Client: The target is a MarR family DNA-binding transcriptional regulator.

Target sequence: MLDLNQTSQQRLVMETFFFGYQAFTAKADDMLARRGLSRVHQRILFFIAREPGLSNKALLEVLNVSKQALNIPLRQLLEMQLVAMETDAADKRKRRLSLTRGGAALEQTLRREQMRLVQAALASAGADAAEGWLAFNQALAGRQESETESQDSSSPSVDS

Starting minibinder: GDEEMIEIFQAILEKLERLRAEGKISEEDYKKLSDVAEEYLAKAEAGKSTPPDADIAEILEEAIESAVRDHAQ

A model of the two together, with the target as the first chain:
Amino acid sequence: MLDLNQTSQQRLVMETFFFGYQAFTAKADDMLARRGLSRVHQRILFFIAREPGLSNKALLEVLNVSKQALNIPLRQLLEMQLVAMETDAADKRKRRLSLTRGGAALEQTLRREQMRLVQAALASAGADAAEGWLAFNQALAGRQESETESQDSSSPSVDS
Amino acid sequence: GDEEMIEIFQAILEKLERLRAEGKISEEDYKKLSDVAEEYLAKAEAGKSTPPDADIAEILEEAIESAVRDHAQ
Repeated sequence: MLDLNQTSQQRLVMETFFFGYQAFTAKADDMLARRGLSRVHQRILFFIAREPGLSNKALLEVLNVSKQALNIPLRQLLEMQLVAMETDAADKRKRRLSLTRGGAALEQTLRREQMRLVQAALASAGADAAEGWLAFNQALAGRQESETESQDSSSPSVDS
Repeated sequence: GDEEMIEIFQAILEKLERLRAEGKISEEDYKKLSDVAEEYLAKAEAGKSTPPDADIAEILEEAIESAVRDHAQ
């Protein structure tokens, strides 16, 4: 049992987050780096794949980054023709983002490789690990959301 | 150029067909990846290749390797 009053157990929690995340991202990081891309590019691809037609504004909100922090990586993806942007004919102020077929192939491949690791890790950790992992992480993410006091609770949690 | 892209995407389609015939890739992955390769092949045949298309070919090769590994599991 964890006793979080002990420094050694606090360090264990910190270390397991660090090394677990390092392992989770390692293959995807390598695949992205071959193309001069980073984790922010993968996050952009992921959220556009999740919601085709996503606006630039909605993307800023879910990533919780500054407009300047988004614009450079998004332009890179557009230049590489992994993302496409269309202006709405009825409302020319709106730009809609979608993945090209190449961008969708990249997003799926990155996600597939990460899920391969997750599946192996959960099988090794035991039958209840998936439920425990979900419950713990959902509780963490829920505390970020509960700190939102506005009537509009669409602001995303900070993710890493 | 366009001729190089035609050869590259044709080779990808031939690889996909071979993998499907050998049972090394699922029908779903075969169809998805072939549809992508056929789109870029048609683009090159129309003389409309762009420099990013070479990057897409490399992405497709990795996608194929990943799909084959998944099917082997």

Consultant: Every structure and binding outcome here is a computer prediction, not a measurement.

Client: What do K32->F, D35->E and P52->A do in the binder?

Consultant: K32 and D35 only graze the target's Q108 and R101 respectively, while P52 rests against M80 and Q81. The variant is predicted to bind more tightly and becomes the reference. F32 lies against target A104, A105 and Q108, the longer E35 forms a salt bridge with R101, and A52 keeps the Q81 contact. Nonpolar burial and charge pairing may both contribute.

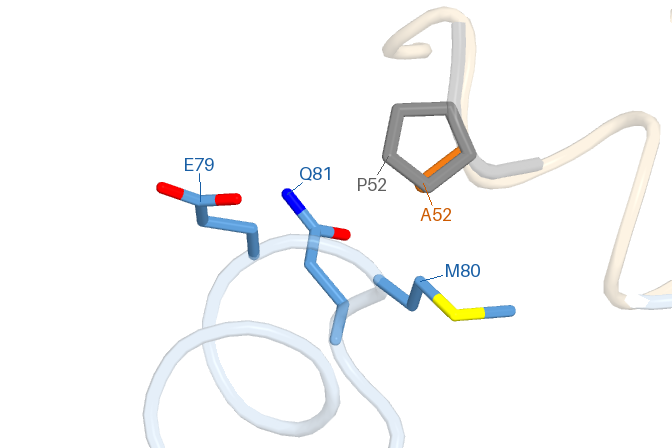
P52->A beside target E79, M80 and Q81, with the old side chain gray, the new one orange and target residues blue. The close-ups each come from a single predicted structure, whose polar contacts are dashed; some don't hold up in repeat predictions, and the text doesn't count them.

Client: What about A52->F, A63->V and R69->K?

Consultant: A52 touches target Q81, A63 brushes A105 and T109, and R69 pairs with E113 beside R116. Together these are predicted to impair binding severely. F52 contacts E79 and M80, and V63 meets T109, but K69 loses the salt bridge while staying near the positive R116. That uncompensated repulsion could be part of the cost.

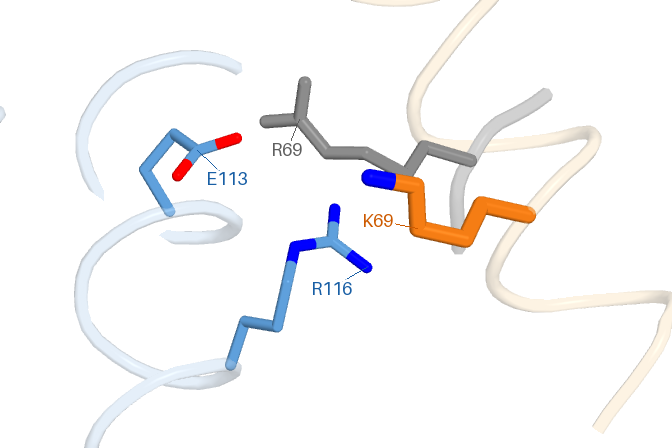
R69->K with target E113 and R116.

Client: And F32->S, E39->D and E62->A?

Consultant: F32 covers the target's A104 and A105, E39 pairs with R101, and E62 with R34 and R35. Much weaker binding is predicted. The model cannot place this binder reliably, perhaps because several anchors are removed or shortened at once.

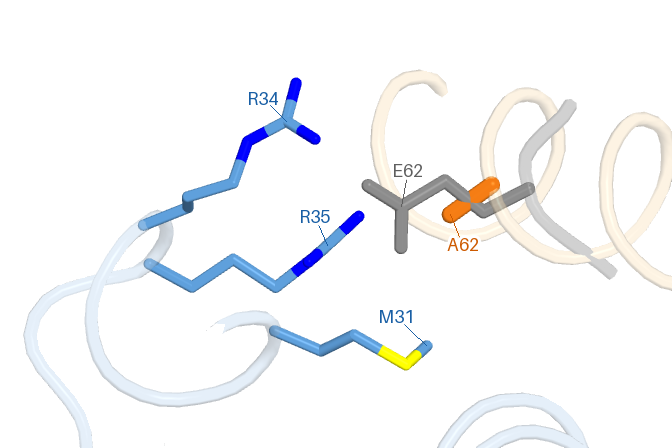
E62->A with target M31, R34 and R35.

Client: How do V36->E, E58->A and A67->W fare?

Consultant: V36 leans on target R101, while E58 skims R35 and A67 skims R112. The combination is predicted to be very harmful. Yet E36 pairs with R101, and W67 reaches Q108, T109 and R112. Burying a charge or accommodating tryptophan may be costly, but the contacts give no clear explanation.

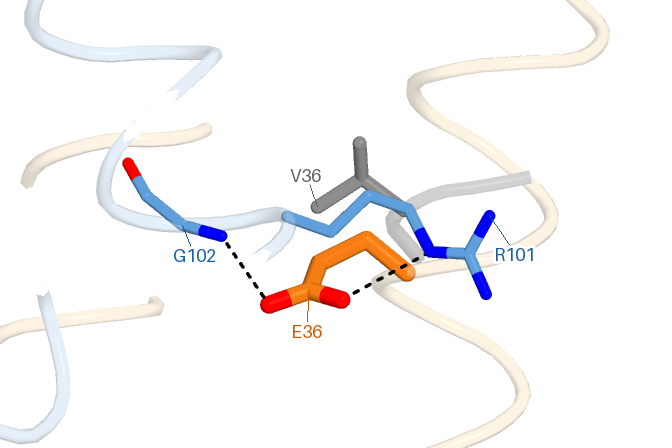
V36->E with target R101 and G102.

Client: What happens with S66->D alone?

Consultant: S66, on the binder's third helix, hydrogen-bonds to target E113 and R116. The substitution is predicted to be harmless but no help, so the reference stays. D66 forms salt bridges with R112 and R116, but the E113 bond goes and binder D70 loses its pairing with R116. Gains and losses may cancel.

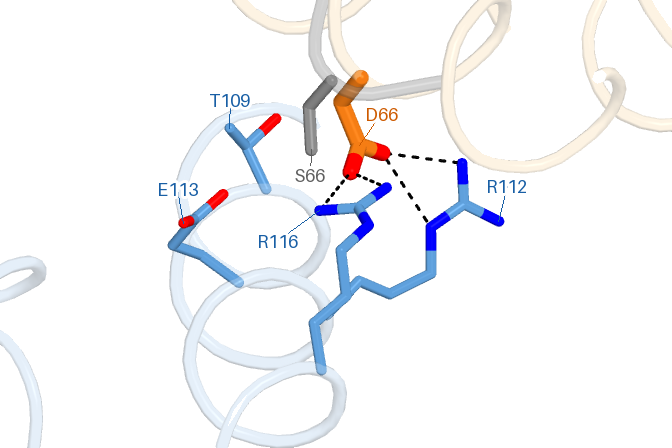
S66->D with target T109, R112, E113 and R116.

Client: And S49->A?

Consultant: S49 sits in a binder loop without lasting target contact. Predicted binding is essentially unchanged, and the reference stays. Alanine also makes no steady contact, which probably explains the indifference.

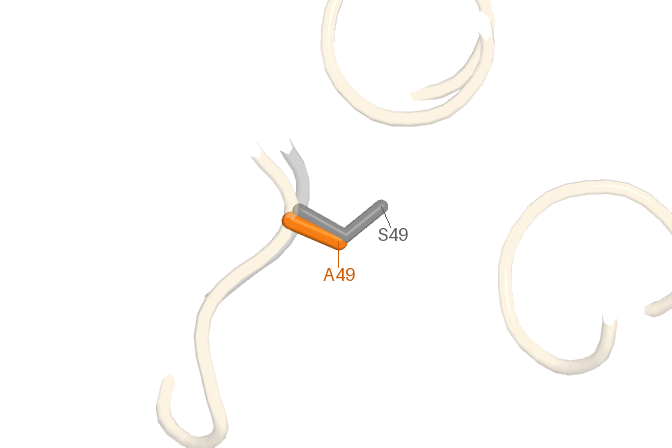
S49->A, with no target residue close enough to draw.

Client: What does F32->M do?

Consultant: F32, on the second helix, lies against target A104, A105 and Q108. This variant is predicted to bind more weakly. Methionine only brushes Q108, suggesting that being nonpolar is not enough: a broad, rigid ring seems to cover the small alanines better than a flexible chain.

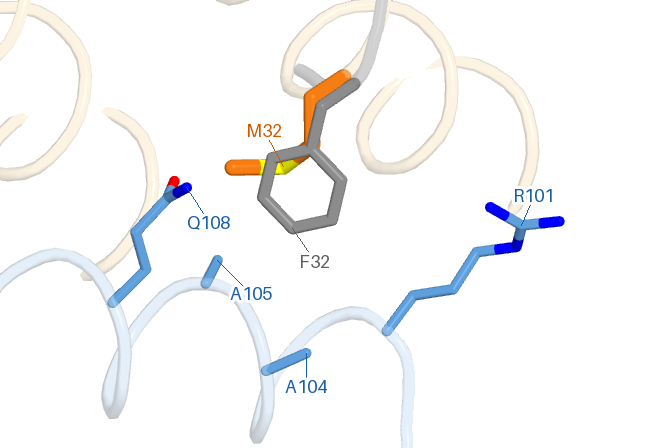
F32->M with target R101, A104, A105 and Q108.

Client: What about E39->G, Y40->W and I59->V?

Consultant: E39 pairs with target R101, Y40 hydrogen-bonds to the G102 backbone, and I59 nestles among R35, A105 and L106. These are predicted to impair binding greatly. V59 keeps those neighbors, but G39 and W40 give up the salt bridge and hydrogen bond. Glycine may also destabilize the helix.

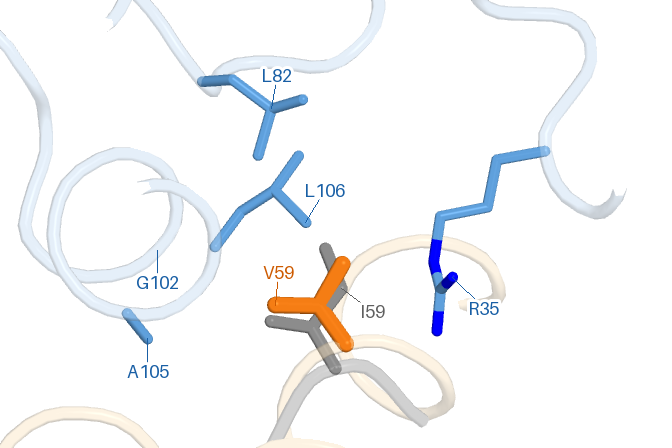
I59->V with target R35, L82, G102, A105 and L106.

Client: And E39->L, I56->T and E62->D?

Consultant: E39 pairs with target R101, I56 rests on G102, and E62 bridges R34 and R35. The set is predicted to be harmful. D62 keeps its salt bridges, whereas L39 touches R101 without pairing and T56 hardly reaches G102. Either loss could matter.

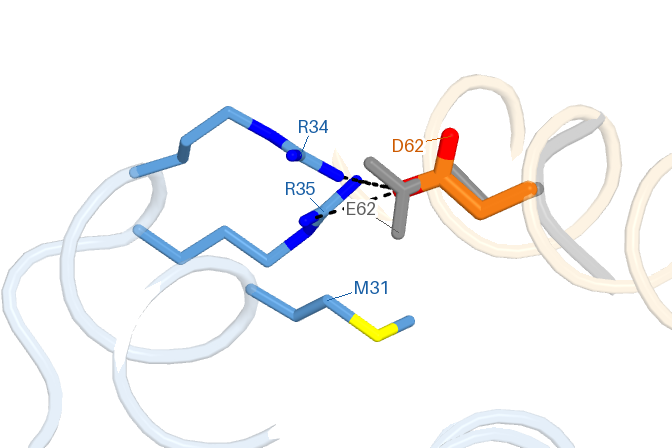
E62->D with target M31, R34 and R35.

Client: How does S49->A do with E58->S and S66->D?

Consultant: S49 has no steady partner, E58 grazes target R35, and S66 bonds to E113 and R116. The variant is predicted to improve binding and becomes the reference. S58 hydrogen-bonds to R35, and D66 pairs with R112 and R116. Since the other two substitutions were neutral alone, S58 plausibly contributes, though it may need their company.

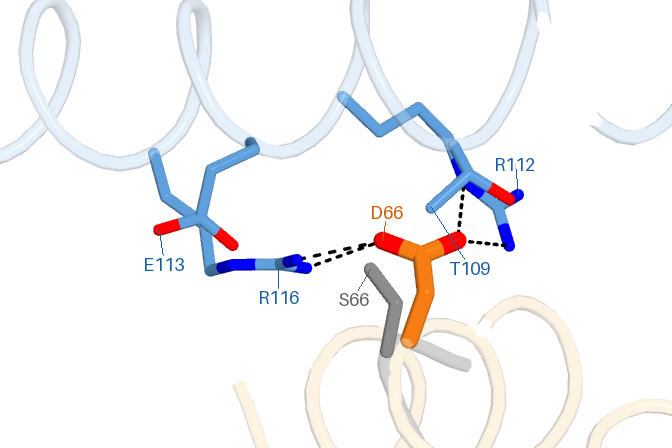
S66->D with target T109, R112, E113 and R116.

Client: What about K43->E, A52->L and S58->L?

Consultant: K43 hydrogen-bonds to target Q81, A52 sits lightly by E79, M80 and Q81, and S58 bonds to R35. This variant is predicted to bind far more weakly. No trustworthy complex emerges, so I can only suspect lost hydrogen bonds or crowding by the leucines.

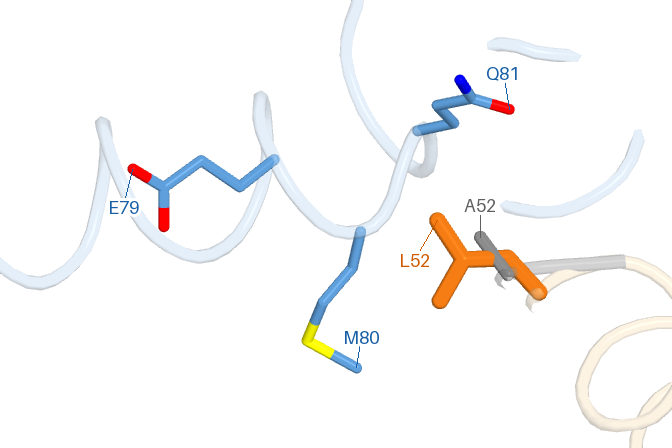
A52->L with target E79, M80 and Q81.

Client: And E35->D, K43->V and T50->S?

Consultant: In the reference, E35 only skims target R101, K43 bonds to Q81, and T50 brushes Q81. The change is predicted to be strongly harmful. The binder shifts, V43 meets R101, and F32 leaves A104 and A105 for R112. Losing the Q81 bond may let the second helix slide.

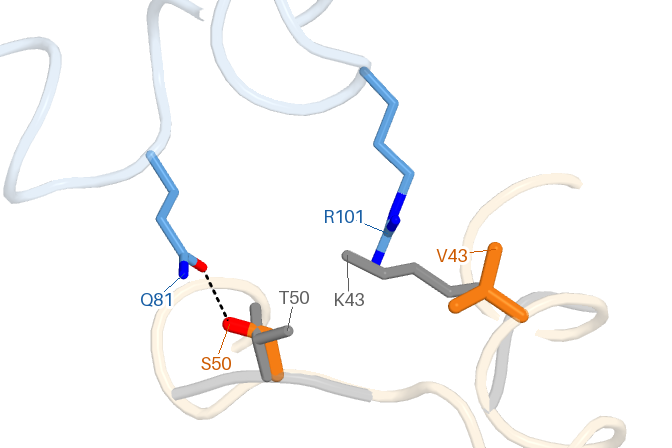
K43->V and T50->S with target Q81 and R101, the old binder overlaid on the new pose.

Client: What do V36->I, S58->E and D66->S give?

Consultant: V36 touches target R101, S58 bonds to R35, and D66 pairs with R112 and R116. They are predicted to impair binding sharply. I36 still touches R101, but E58 loses the R35 bond and S66 trades its salt bridges for a bond to E113. Reverting 58 and 66 probably costs something, and the larger isoleucine may add to it.

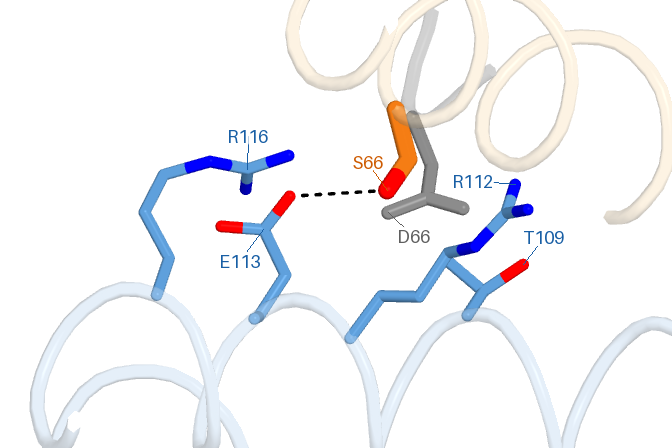
D66->S with target T109, R112, E113 and R116.

Client: How about D29->Q, D66->Y and A67->E?

Consultant: D29 engages target Q108 and R112, D66 pairs with R112 and R116, and A67 grazes R112. Weaker binding is predicted. E67 pairs with both arginines, but Q29 is uncharged, Y66 turns toward K27 and M31, and binder D70 loses R112. The new acid apparently cannot make up for the lost pairings.

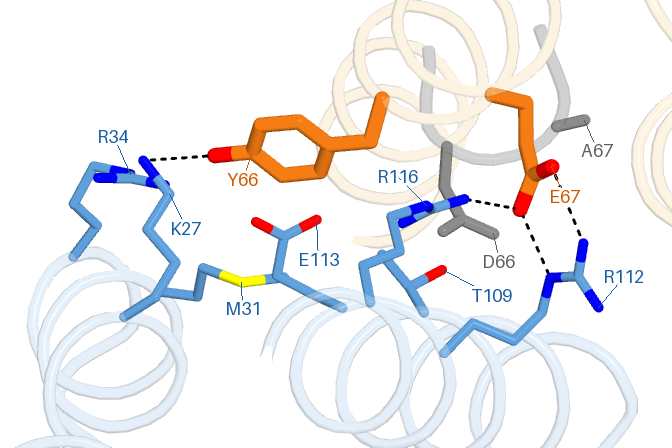
D66->Y and A67->E with target residues including K27, M31, R112 and R116.

Client: And Y40->N?

Consultant: Y40, on the second helix, now only brushes target Q81. The substitution is predicted to be helpful, giving a new reference. N40 makes no lasting contact, but binder A52 and D55 settle against M80, and I59 against L82. Removing a bulky ring may let the third helix seat more closely.

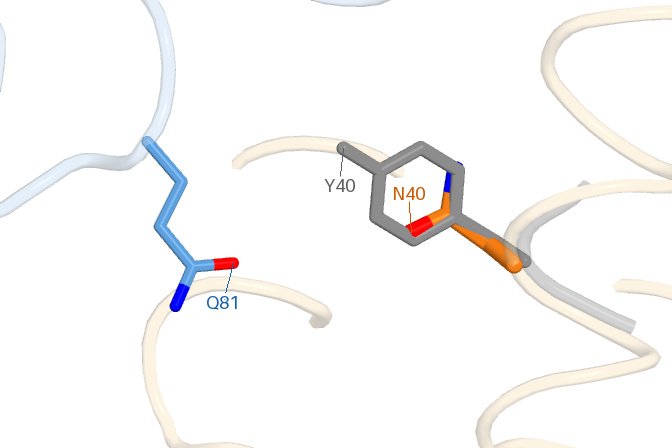
Y40->N with target Q81.

Client: What about A49->S, A52->P and S58->K?

Consultant: A49 has no steady partner, A52 touches target M80 and Q81, and S58 bonds to R35. This variant is predicted to bind more weakly. P52 keeps those contacts, but binder D55 leaves M80, and K58 loses the hydrogen bonding while bringing a positive charge near R35, a plausible penalty.

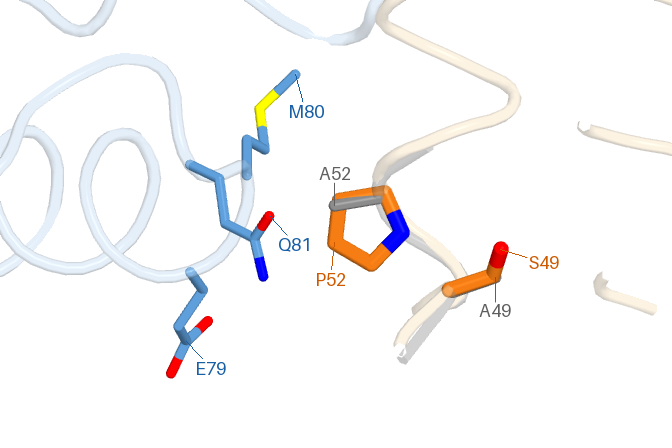
A52->P and A49->S with target E79, M80 and Q81.

Client: Which design comes out best?

Consultant: The variant carrying K32->F, D35->E, Y40->N, S49->A, P52->A, E58->S and S66->D, which is predicted to bind much more tightly than the start.

Final sequence: GDEEMIEIFQAILEKLERLRAEGKISEEDYKFLSEVAEENLAKAEAGKATPADADIASILEEAIEDAVRDHAQ

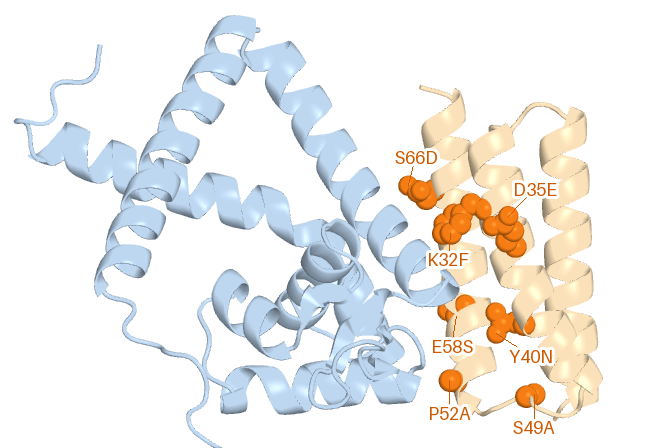
The final complex, with the target pale blue, the binder pale orange and side chains that differ from the start as orange spheres.

Client: So what does this target want from a binder?

Consultant: The predictions favor a nonpolar center ringed by partners for the target's arginines. Binder F32 covers A104 and A105, I59 fits among R35, L82, A105 and L106, and V36 rests on R101. Around them, acids meet arginines: E39 with R101, E62 with R34 and R35, and D29, D66 and D70 with R112, with D66 also reaching R116. R69 pairs with target E113, while K43 and S58 hydrogen-bond to Q81 and R35.

Single substitutions support phenylalanine over methionine at 32 and asparagine over tyrosine at 40, and show that extra salt bridges at 66 need not help on their own. More tentatively, since these changes came in groups, the predictions disfavor bulky residues at 52, long ones at 58, replacing V36 or K43, and removing the acids that face the arginines.